User: The target is a bacterial DUF4911 domain-containing protein, with this sequence: MTYSLYYQAEIPKQFGWYITAILRSHDHLAFDRTIDVQKNIFEFFISPDKEEEFLYFMQLMEQKGAALNVKKLPNRLKP

The starting antibody Fv, with its heavy chain (HC) and light chain (LC) each numbered sequentially, is: VH: QVQLQESGPGLVAPSQSLSITCTVSGFSLSRRQVNWVRQPPGKGLEWLGMIKHNGNTFYNSALKSRLSISKDNSKSQVFLKMNSLHTDDTARYYCARQVLRYLDYWGQGTTLTVSS VL: DIVLTQSPASLSASVGETVTITCRASGNIGNYLAWYQQKQGKSPQLLVYYADTLADGVPSRFSGSGSGTQYSLKINSLQPDDFGSYYCQHSNGSSLTFGGGTKLEIK

Here is the predicted structure of the unmutated complex.
């Protein structure tokens, strides 16, 4: 499984544990980590076949205020 | 691939009702939201309303009393109804998929003419 | 309710020129702003979302910028295919609104 797609989002501090727990419990939906602790910026690495499921999850998180500013970017670990 | 296609009556008399169907493929209506947008000839885009993944609907406040949006997830169809048509309702009608807060895929649109 | 005001309403430019289109919101929209391109006779297509993020497949000569109430779309080195109409859009998740549009014509 290749995590070739790349997203970033702001995850408010109170939701960081929640986002990580859900992503890790759902069949490798995404690999996530914090890249800016002060601004609570998370990066997400996604398999192409999981992108629709990931975006649905992030849509639900945005609606509850647990994710903000979700955006797709060039994968910084690949040229 | 994600596709949306509108189908409607083309020509309708004033005071009658409009019914347009948006048929979608490549995604599930149980997970994605769909919006209706219209464009009168030579004019800009006007949002009409949306239906969310859970079936909740929201409408343009100026048109709310005349609009109804519904869907059938199993048939991959979204329906737009508009009552009490005027000649000012002449426009191209689009359905578009919403991801987050943006419309990433649009249908080709179908033209409605309201005329005697 | 947020009102989006685009300017200019129309402009003419030549291939190879750089143009900037602006969108002003009636209140702070927190960068929840998108740009769409509509070529004549075609459906709108998403260009930019979250003020500055290019949609998949959009050339890097397009760029979005802005914050608060003021936003811009910049098109560098215009190509023949770039002529058409441009719309900004905002949504709060339960409603959606478009700017009045900007028509970009070949000079």
């Amino acid at each position: 499984m290749t995590y070739s797609l790349y997203y970033q989002a702001e995850i408010p501090k109170q939701f960081g544990w929640y986002i990580t727990a859900i992503l890790r419990s759902h069949d490798h939906l995404a690999f996530d980590r914090t890249i800016d602790v002060q601004k609570n910026i998370f990066e997400f690495f996604i398999s192409p076949d999981k992108e629709e499921e990931f975006l649905y999850f992030m849509q639900l998180m945005e609606q509850k205020g647990a994710a903000l500013n979700v955006k797709k970017l060039p994968n910084r670990l690949k040229p | 691939q994600v596709q949306l296609q509108e189908s409607g009556p083309g020509l309708v008399a004033p005071s009658q009702s409009l019914s347009i169907t948006c048929t979608v493929s490549g995604f599930s209506l149980s997970r994605r939201q769909v919006n209706w947008v219209r464009q009168p000839p030579g004019k800009g885009l006007e949002w009409l309303g949306m239906i969310k993944h859970n079936g909740n609907t929201f409408y343009n406040s100026a048109l709310k009393s005349r609009l109804s949006i519904s869907k059938d997830n199993s048939k991959s169809q979204v329906f737009l109804k508009m009552n009490s048509l005027h000649t000012d309702d002449t426009a191209r009608y689009y359905c578009a998929r919403q991801v987050l807060r943006y419309l990433d895929y649009w249908g080709q649109g179908t033209t409605l003419t309201v005329s005697s | 309710d947020i009102v989006l005001t685009q300017s200019p309403a129309s402009l003419s430019a030549s291939v190879g020129e750089t143009v900037t289109i602006t969108c002003r919101a009636s209140g702070n929209i927190g960068n929840y702003l998108a740009w769409y391109q509509q070529k004549q006779g075609k459906s709108p297509q998403l260009l930019v979302y979250y003020a500055d993020t290019l949609a998949d497949g959009v050339p890097s000569r397009f760029s979005g910028s802005g914050s608060g109430t003021q936003y811009s779309l910049k098109i560098n080195s215009l190509q023949p295919d770039d002529f058409g109409s441009y719309y900004c859009q905002h949504s709060n998740g339960s409603s959606l609104t478009f700017g009045g549009g900007t028509k970009l014509e070949i000079k």

Expert: All structures and outcomes here are predictions from a model, not measurements, and real binding may differ.

User: With the starting design as the template, the first mutant is HC V99A/LC Y32W. HC V99 in CDR-H3 rests against target L55, and LC Y32 in CDR-L1 grazes target E62, L68 and N69. What does this pair do to binding?

Expert: It is predicted to impair binding, and the mutant cannot be placed reliably on the target. Alanine may leave a hydrophobic gap, or tryptophan may crowd its neighbors, but the effects cannot be separated.

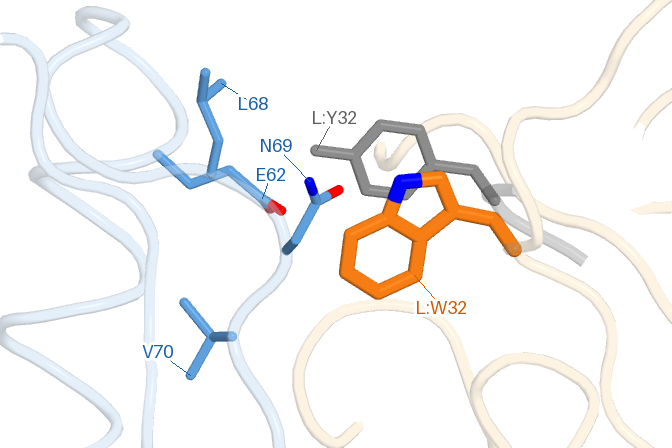
LC Y32W near target E62, L68, N69 and V70, with the old side chain gray, the new one orange and target residues blue. Dashes in these pictures mark polar contacts in a single prediction; the description keeps to bonds found in a majority of the models.

User: HC K52 in CDR-H2 only brushes target Q63. Would HC K52T be a step backward?

Expert: No, the prediction is more like standing still, so the template stays. Threonine makes no lasting contact, and the hydrogen bond from HC Q33 to target Q59 disappears. Neither interaction seems to contribute much.

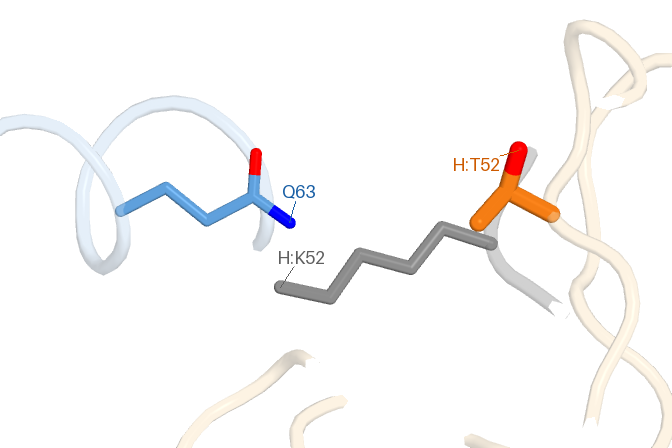
HC K52T beside target Q63.

User: HC L100 in CDR-H3 lies against target V70. Can HC L100R out-bind the template?

Expert: No, it is predicted to fall short, with no dependable binding position. A long, charged side chain probably suits this hydrophobic contact less well than leucine.

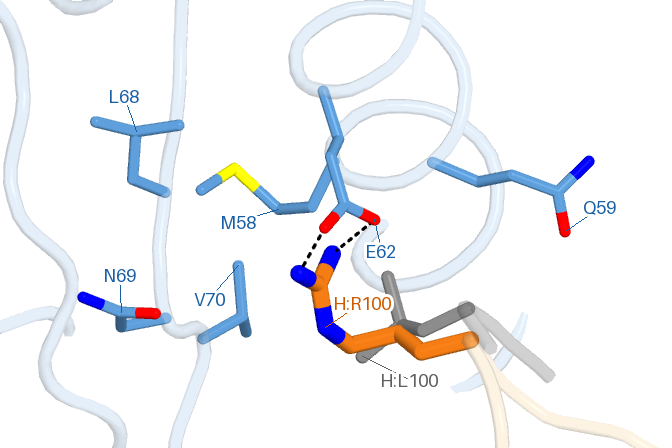
HC L100R with target M58, Q59, E62 and V70.

User: Explain what LC Y32H does on its own, replacing the tyrosine that skims target E62, L68 and N69.

Expert: It leaves predicted binding about unchanged and is not kept. Histidine just reaches target N69. Elsewhere, LC D52 gains a salt bridge to target K71, while LC Y49 loses its packing against that lysine. Position 32 appears peripheral enough to accept a smaller ring.

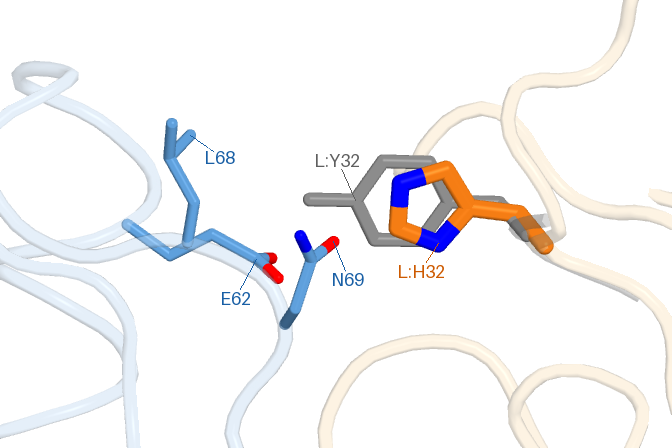
LC Y32H near target E62, L68 and N69.

User: LC Y50 in CDR-L2 hydrogen-bonds to target N69 and lies against both N69 and K71. Is LC Y50K a setback?

Expert: Yes, predicted binding worsens, and the complex becomes uncertain. Lysine lacks the ring's flat packing surface and probably brings unwelcome positive charge close to target K71.

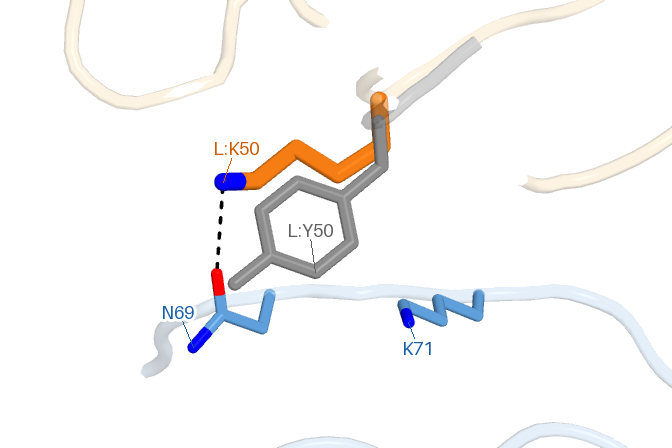
LC Y50K beside target N69 and K71.

User: Can HC L100Y beat the template, with a ring replacing the leucine next to target V70?

Expert: No, it is expected to bind less well, and no clear binding arrangement emerges. Tyrosine and arginine are both larger than leucine and have polar tips, so this spot may prefer a compact, nonpolar group.

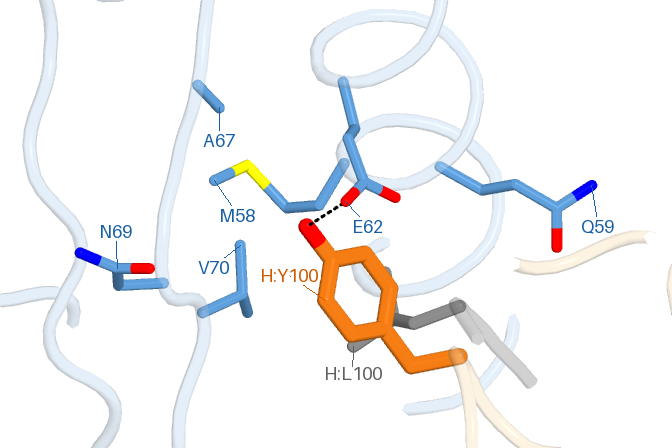
HC L100Y with target M58, Q59, E62 and V70.

User: LC Y49, a framework residue, leans on target K71 and hydrogen-bonds to the backbone of target K72. LC Y50 contacts target N69 and K71. How does LC Y49R/Y50R affect binding?

Expert: It weakens predicted binding and leaves the antibody's placement in doubt. Both rings are gone, and the added positive charges would likely repel the target's lysines. That agrees with LC Y50K, though neither arginine is tested alone.

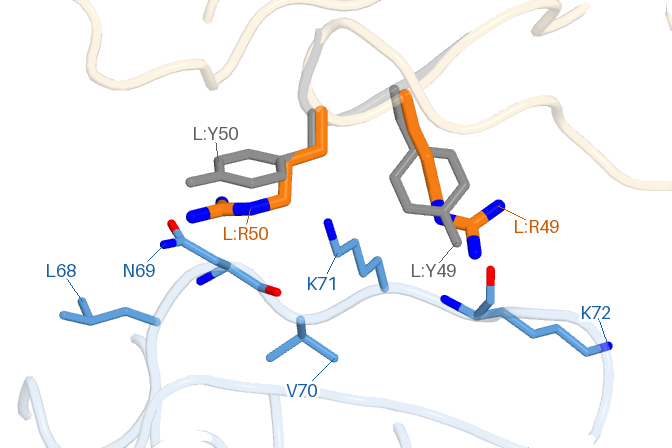
LC Y49R/Y50R overlaid on the template's pose, near target N69, K71 and K72.

User: LC Y49F keeps the ring that meets target K71 but removes its hydroxyl. Would that be a step backward?

Expert: Yes, modelled binding worsens, with no trustworthy pose. Since only the hydroxyl differs, its hydrogen bond to the backbone of target K72 probably helps anchor the light chain to this strand.

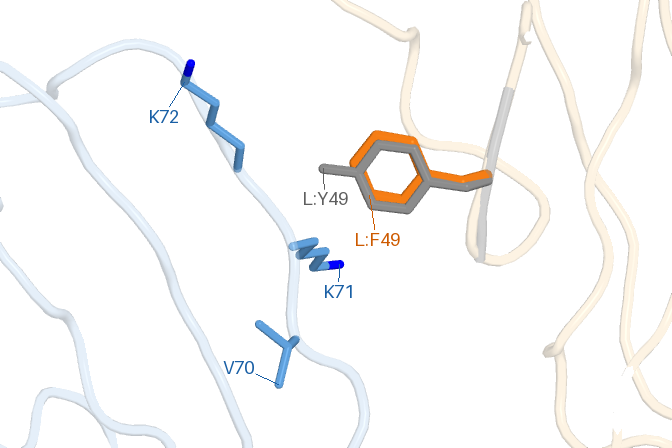
LC Y49F overlaid on the template's pose, near target V70, K71 and K72.

User: HC Q33 in CDR-H1 hydrogen-bonds to target Q59. Can HC Q33I out-bind the template?

Expert: No, it ties in the prediction, and the template stands. Isoleucine cannot make that bond and only lightly touches target Q59 and Q63. As with HC K52T, the bond looks dispensable, perhaps because water can satisfy these polar groups equally well.

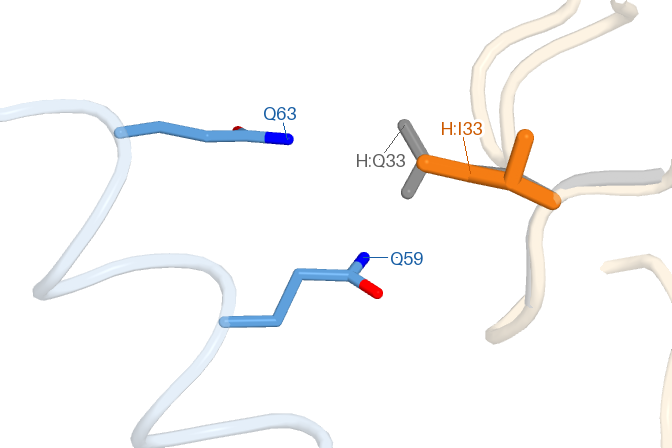
HC Q33I beside target Q59 and Q63.

User: HC L100 sits against target V70, and LC T53 in CDR-L2 grazes target K71 and K72. Explain what HC L100P/LC T53M does.

Expert: It is predicted to impair binding, and the mutant finds no convincing position. Proline could distort CDR-H3 while giving up leucine's reach. That would fit the other results at HC 100, but the methionine may also contribute.

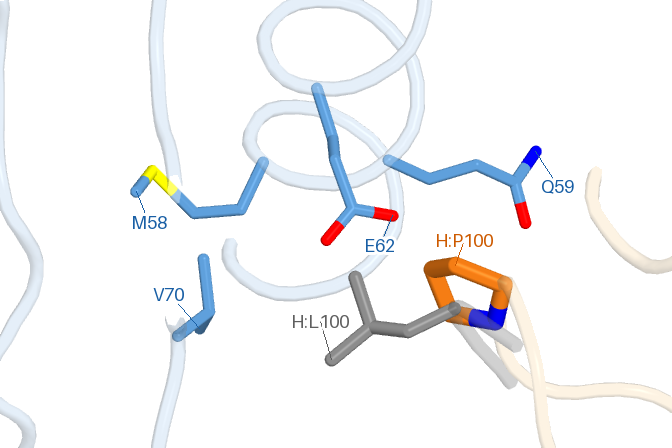
HC L100P overlaid on the template's pose, with target M58, Q59, E62 and V70.

User: HC R31 in CDR-H1 lies along target Y56, and its backbone hydrogen-bonds to target Q59. LC D56 in CDR-L2 forms a salt bridge with target K72. Does HC R31L/LC D56S set the binder back?

Expert: Yes, expected binding drops, and the pose is unresolved. Leucine removes a positive charge near an acidic stretch of the target helix, and serine cannot form the salt bridge. Either loss could be responsible.

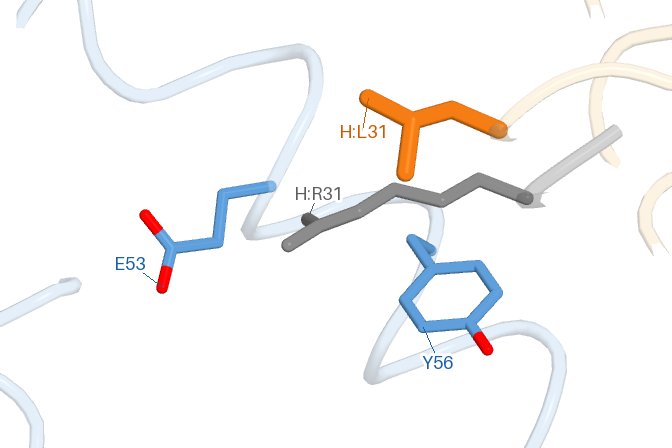
HC R31L near target E53 and Y56.

User: HC R97 in CDR-H3 forms a salt bridge with target E52. Can HC R97D outdo the template?

Expert: No, it falls short in the prediction and has no reliable placement. Aspartate probably turns attraction to target E52 into repulsion, and it might also disturb the base of the loop.

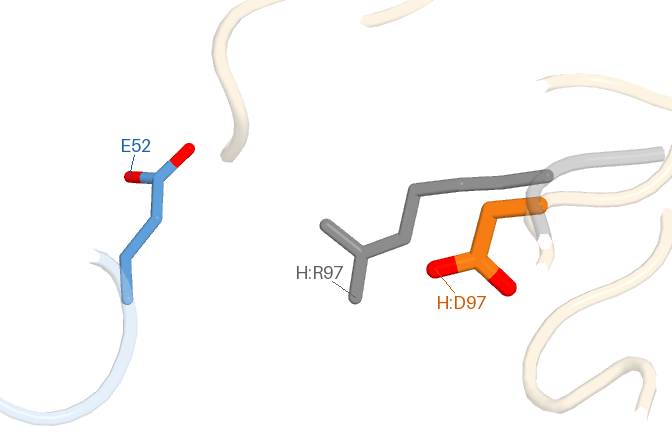
HC R97D beside target E52.

User: What does HC R31G do, removing the side chain that lies along target Y56?

Expert: It reduces predicted binding, again without a well-defined complex. Glycine could still hydrogen-bond to target Q59 through its backbone, so lost packing and charge, or a looser loop, are likelier causes. This suggests the arginine itself matters, consistent with HC R31L/LC D56S.

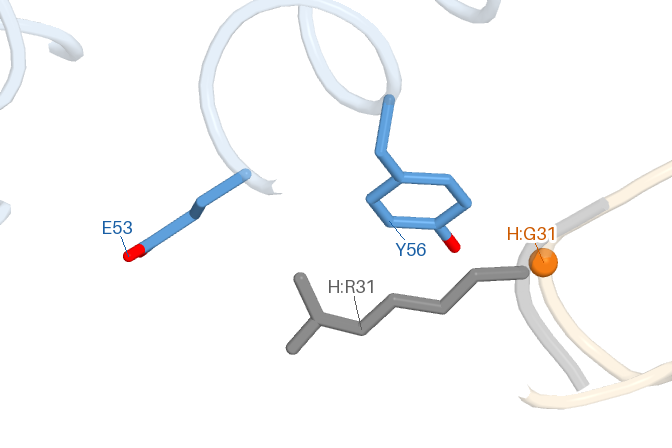
HC R31G near target E53 and Y56.

User: HC Y102 in CDR-H3 has no consistent contact with the target. Would HC Y102R be a step backward?

Expert: No, it is a predicted step forward and becomes the template. Arginine hydrogen-bonds to the backbone of target V70, and HC L100 now also presses against target E62. The long, flexible side chain probably reaches a carbonyl that tyrosine cannot, helping to seat the loop.

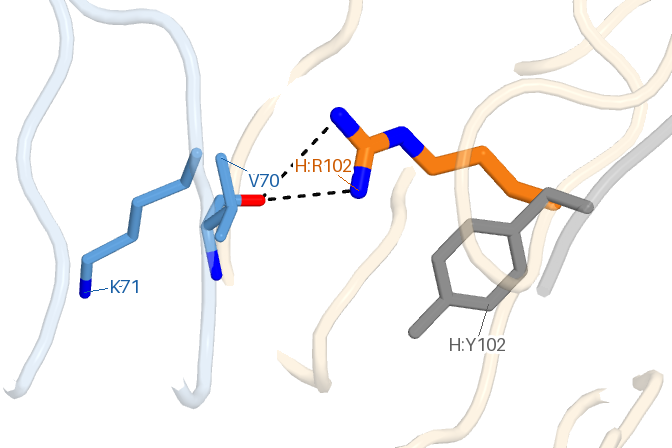
HC Y102R near target V70 and K71.

User: In this template, LC Y32 rests on target N69 and hydrogen-bonds to its side chain and backbone. LC D56 lies against target K72 and forms a salt bridge with it. Can LC Y32K/D56E out-bind the template?

Expert: Yes, it is predicted to, and both mutations carry forward. The new lysine makes no persistent contact, while the glutamate keeps the salt bridge. LC N31 gains a hydrogen bond to target N69. LC Y50 trades its own bond to N69 for one to target E62 and adds packing against target V70.

Removing the ring may let these neighbors settle better, or glutamate's extra length may ease the pairing with target K72. Neither mutation can be credited alone.

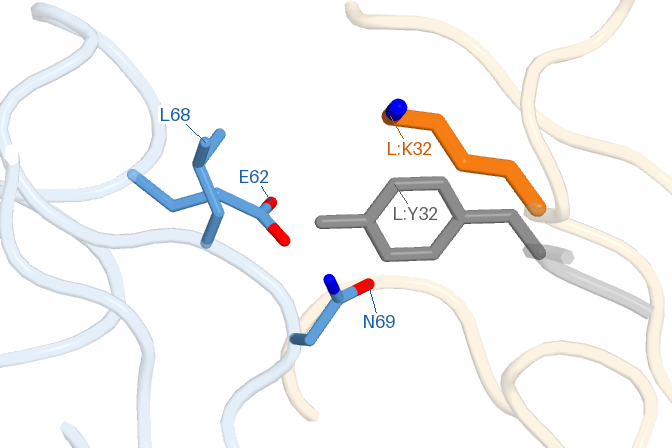
LC Y32K near target E62, L68 and N69.

User: HC R32 in CDR-H1 forms a salt bridge with target E52, hydrogen-bonds to its backbone, and lies against target L55 and Y56. Explain what HC R32F does to binding.

Expert: It enhances predicted binding and becomes the template. Phenylalanine nestles against target E52, L55 and Y56, probably covering this largely hydrophobic patch better than arginine.

HC R31 now packs against target E52 and forms a salt bridge with it, and the backbone of HC S28 hydrogen-bonds to it too. HC R97 loses its bridge to E52. That bridge is therefore replaceable, so the HC R97D result may owe more to the introduced acid.

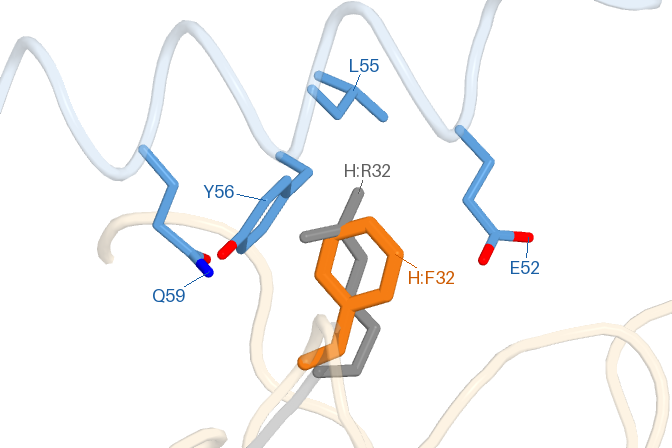
HC R32F with target E52, L55, Y56 and Q59.

User: Which design is best overall?

Expert: The one carrying HC R32F/Y102R and LC Y32K/D56E. It is predicted to bind far better than the start, although confidence in its interface is only moderate.

Its sequence is: VH: QVQLQESGPGLVAPSQSLSITCTVSGFSLSRFQVNWVRQPPGKGLEWLGMIKHNGNTFYNSALKSRLSISKDNSKSQVFLKMNSLHTDDTARYYCARQVLRRLDYWGQGTTLTVSS VL: DIVLTQSPASLSASVGETVTITCRASGNIGNKLAWYQQKQGKSPQLLVYYADTLAEGVPSRFSGSGSGTQYSLKINSLQPDDFGSYYCQHSNGSSLTFGGGTKLEIK

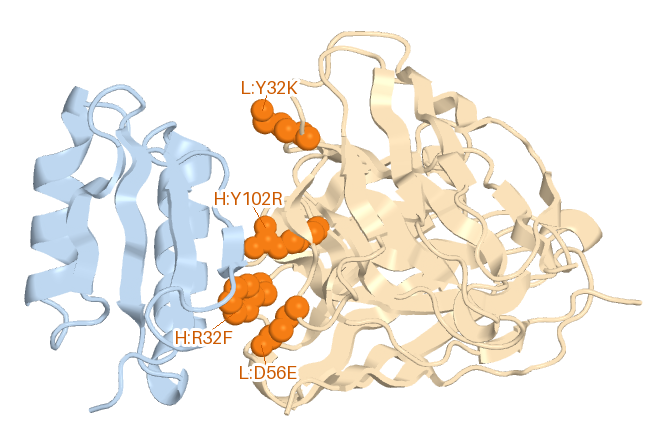
The final complex, with the target pale blue, the binder pale orange and the side chains that differ from the start shown as orange spheres.

User: What does this target want from a binder?

Expert: Along the target helix, the predictions favor hydrophobic cover for L55 and Y56, with opposite charges for the glutamates. HC F32 and V99 cover L55, while HC R31, F32 and H53 meet Y56. HC R31 pairs with target E52, and HC R101 with target E62, although HC V99, H53 and R101 are never changed in isolation.

Around target V70, they favor a compact aliphatic side chain, HC L100, and a long donor that reaches the backbone, HC R102. From target N69 to K72, they favor the tyrosines LC Y49 and Y50, including the hydroxyl of Y49. In the final model, the acidic LC D52 and E56 pair with target K71 and K72. HC 33, HC 52 and LC 32 appear more tolerant.

The predictions argue against bulky or charged replacements for HC L100, stripping away the HC R31 side chain, an acid at HC 97 facing target E52, and positive charges replacing the tyrosines beside the target's lysines.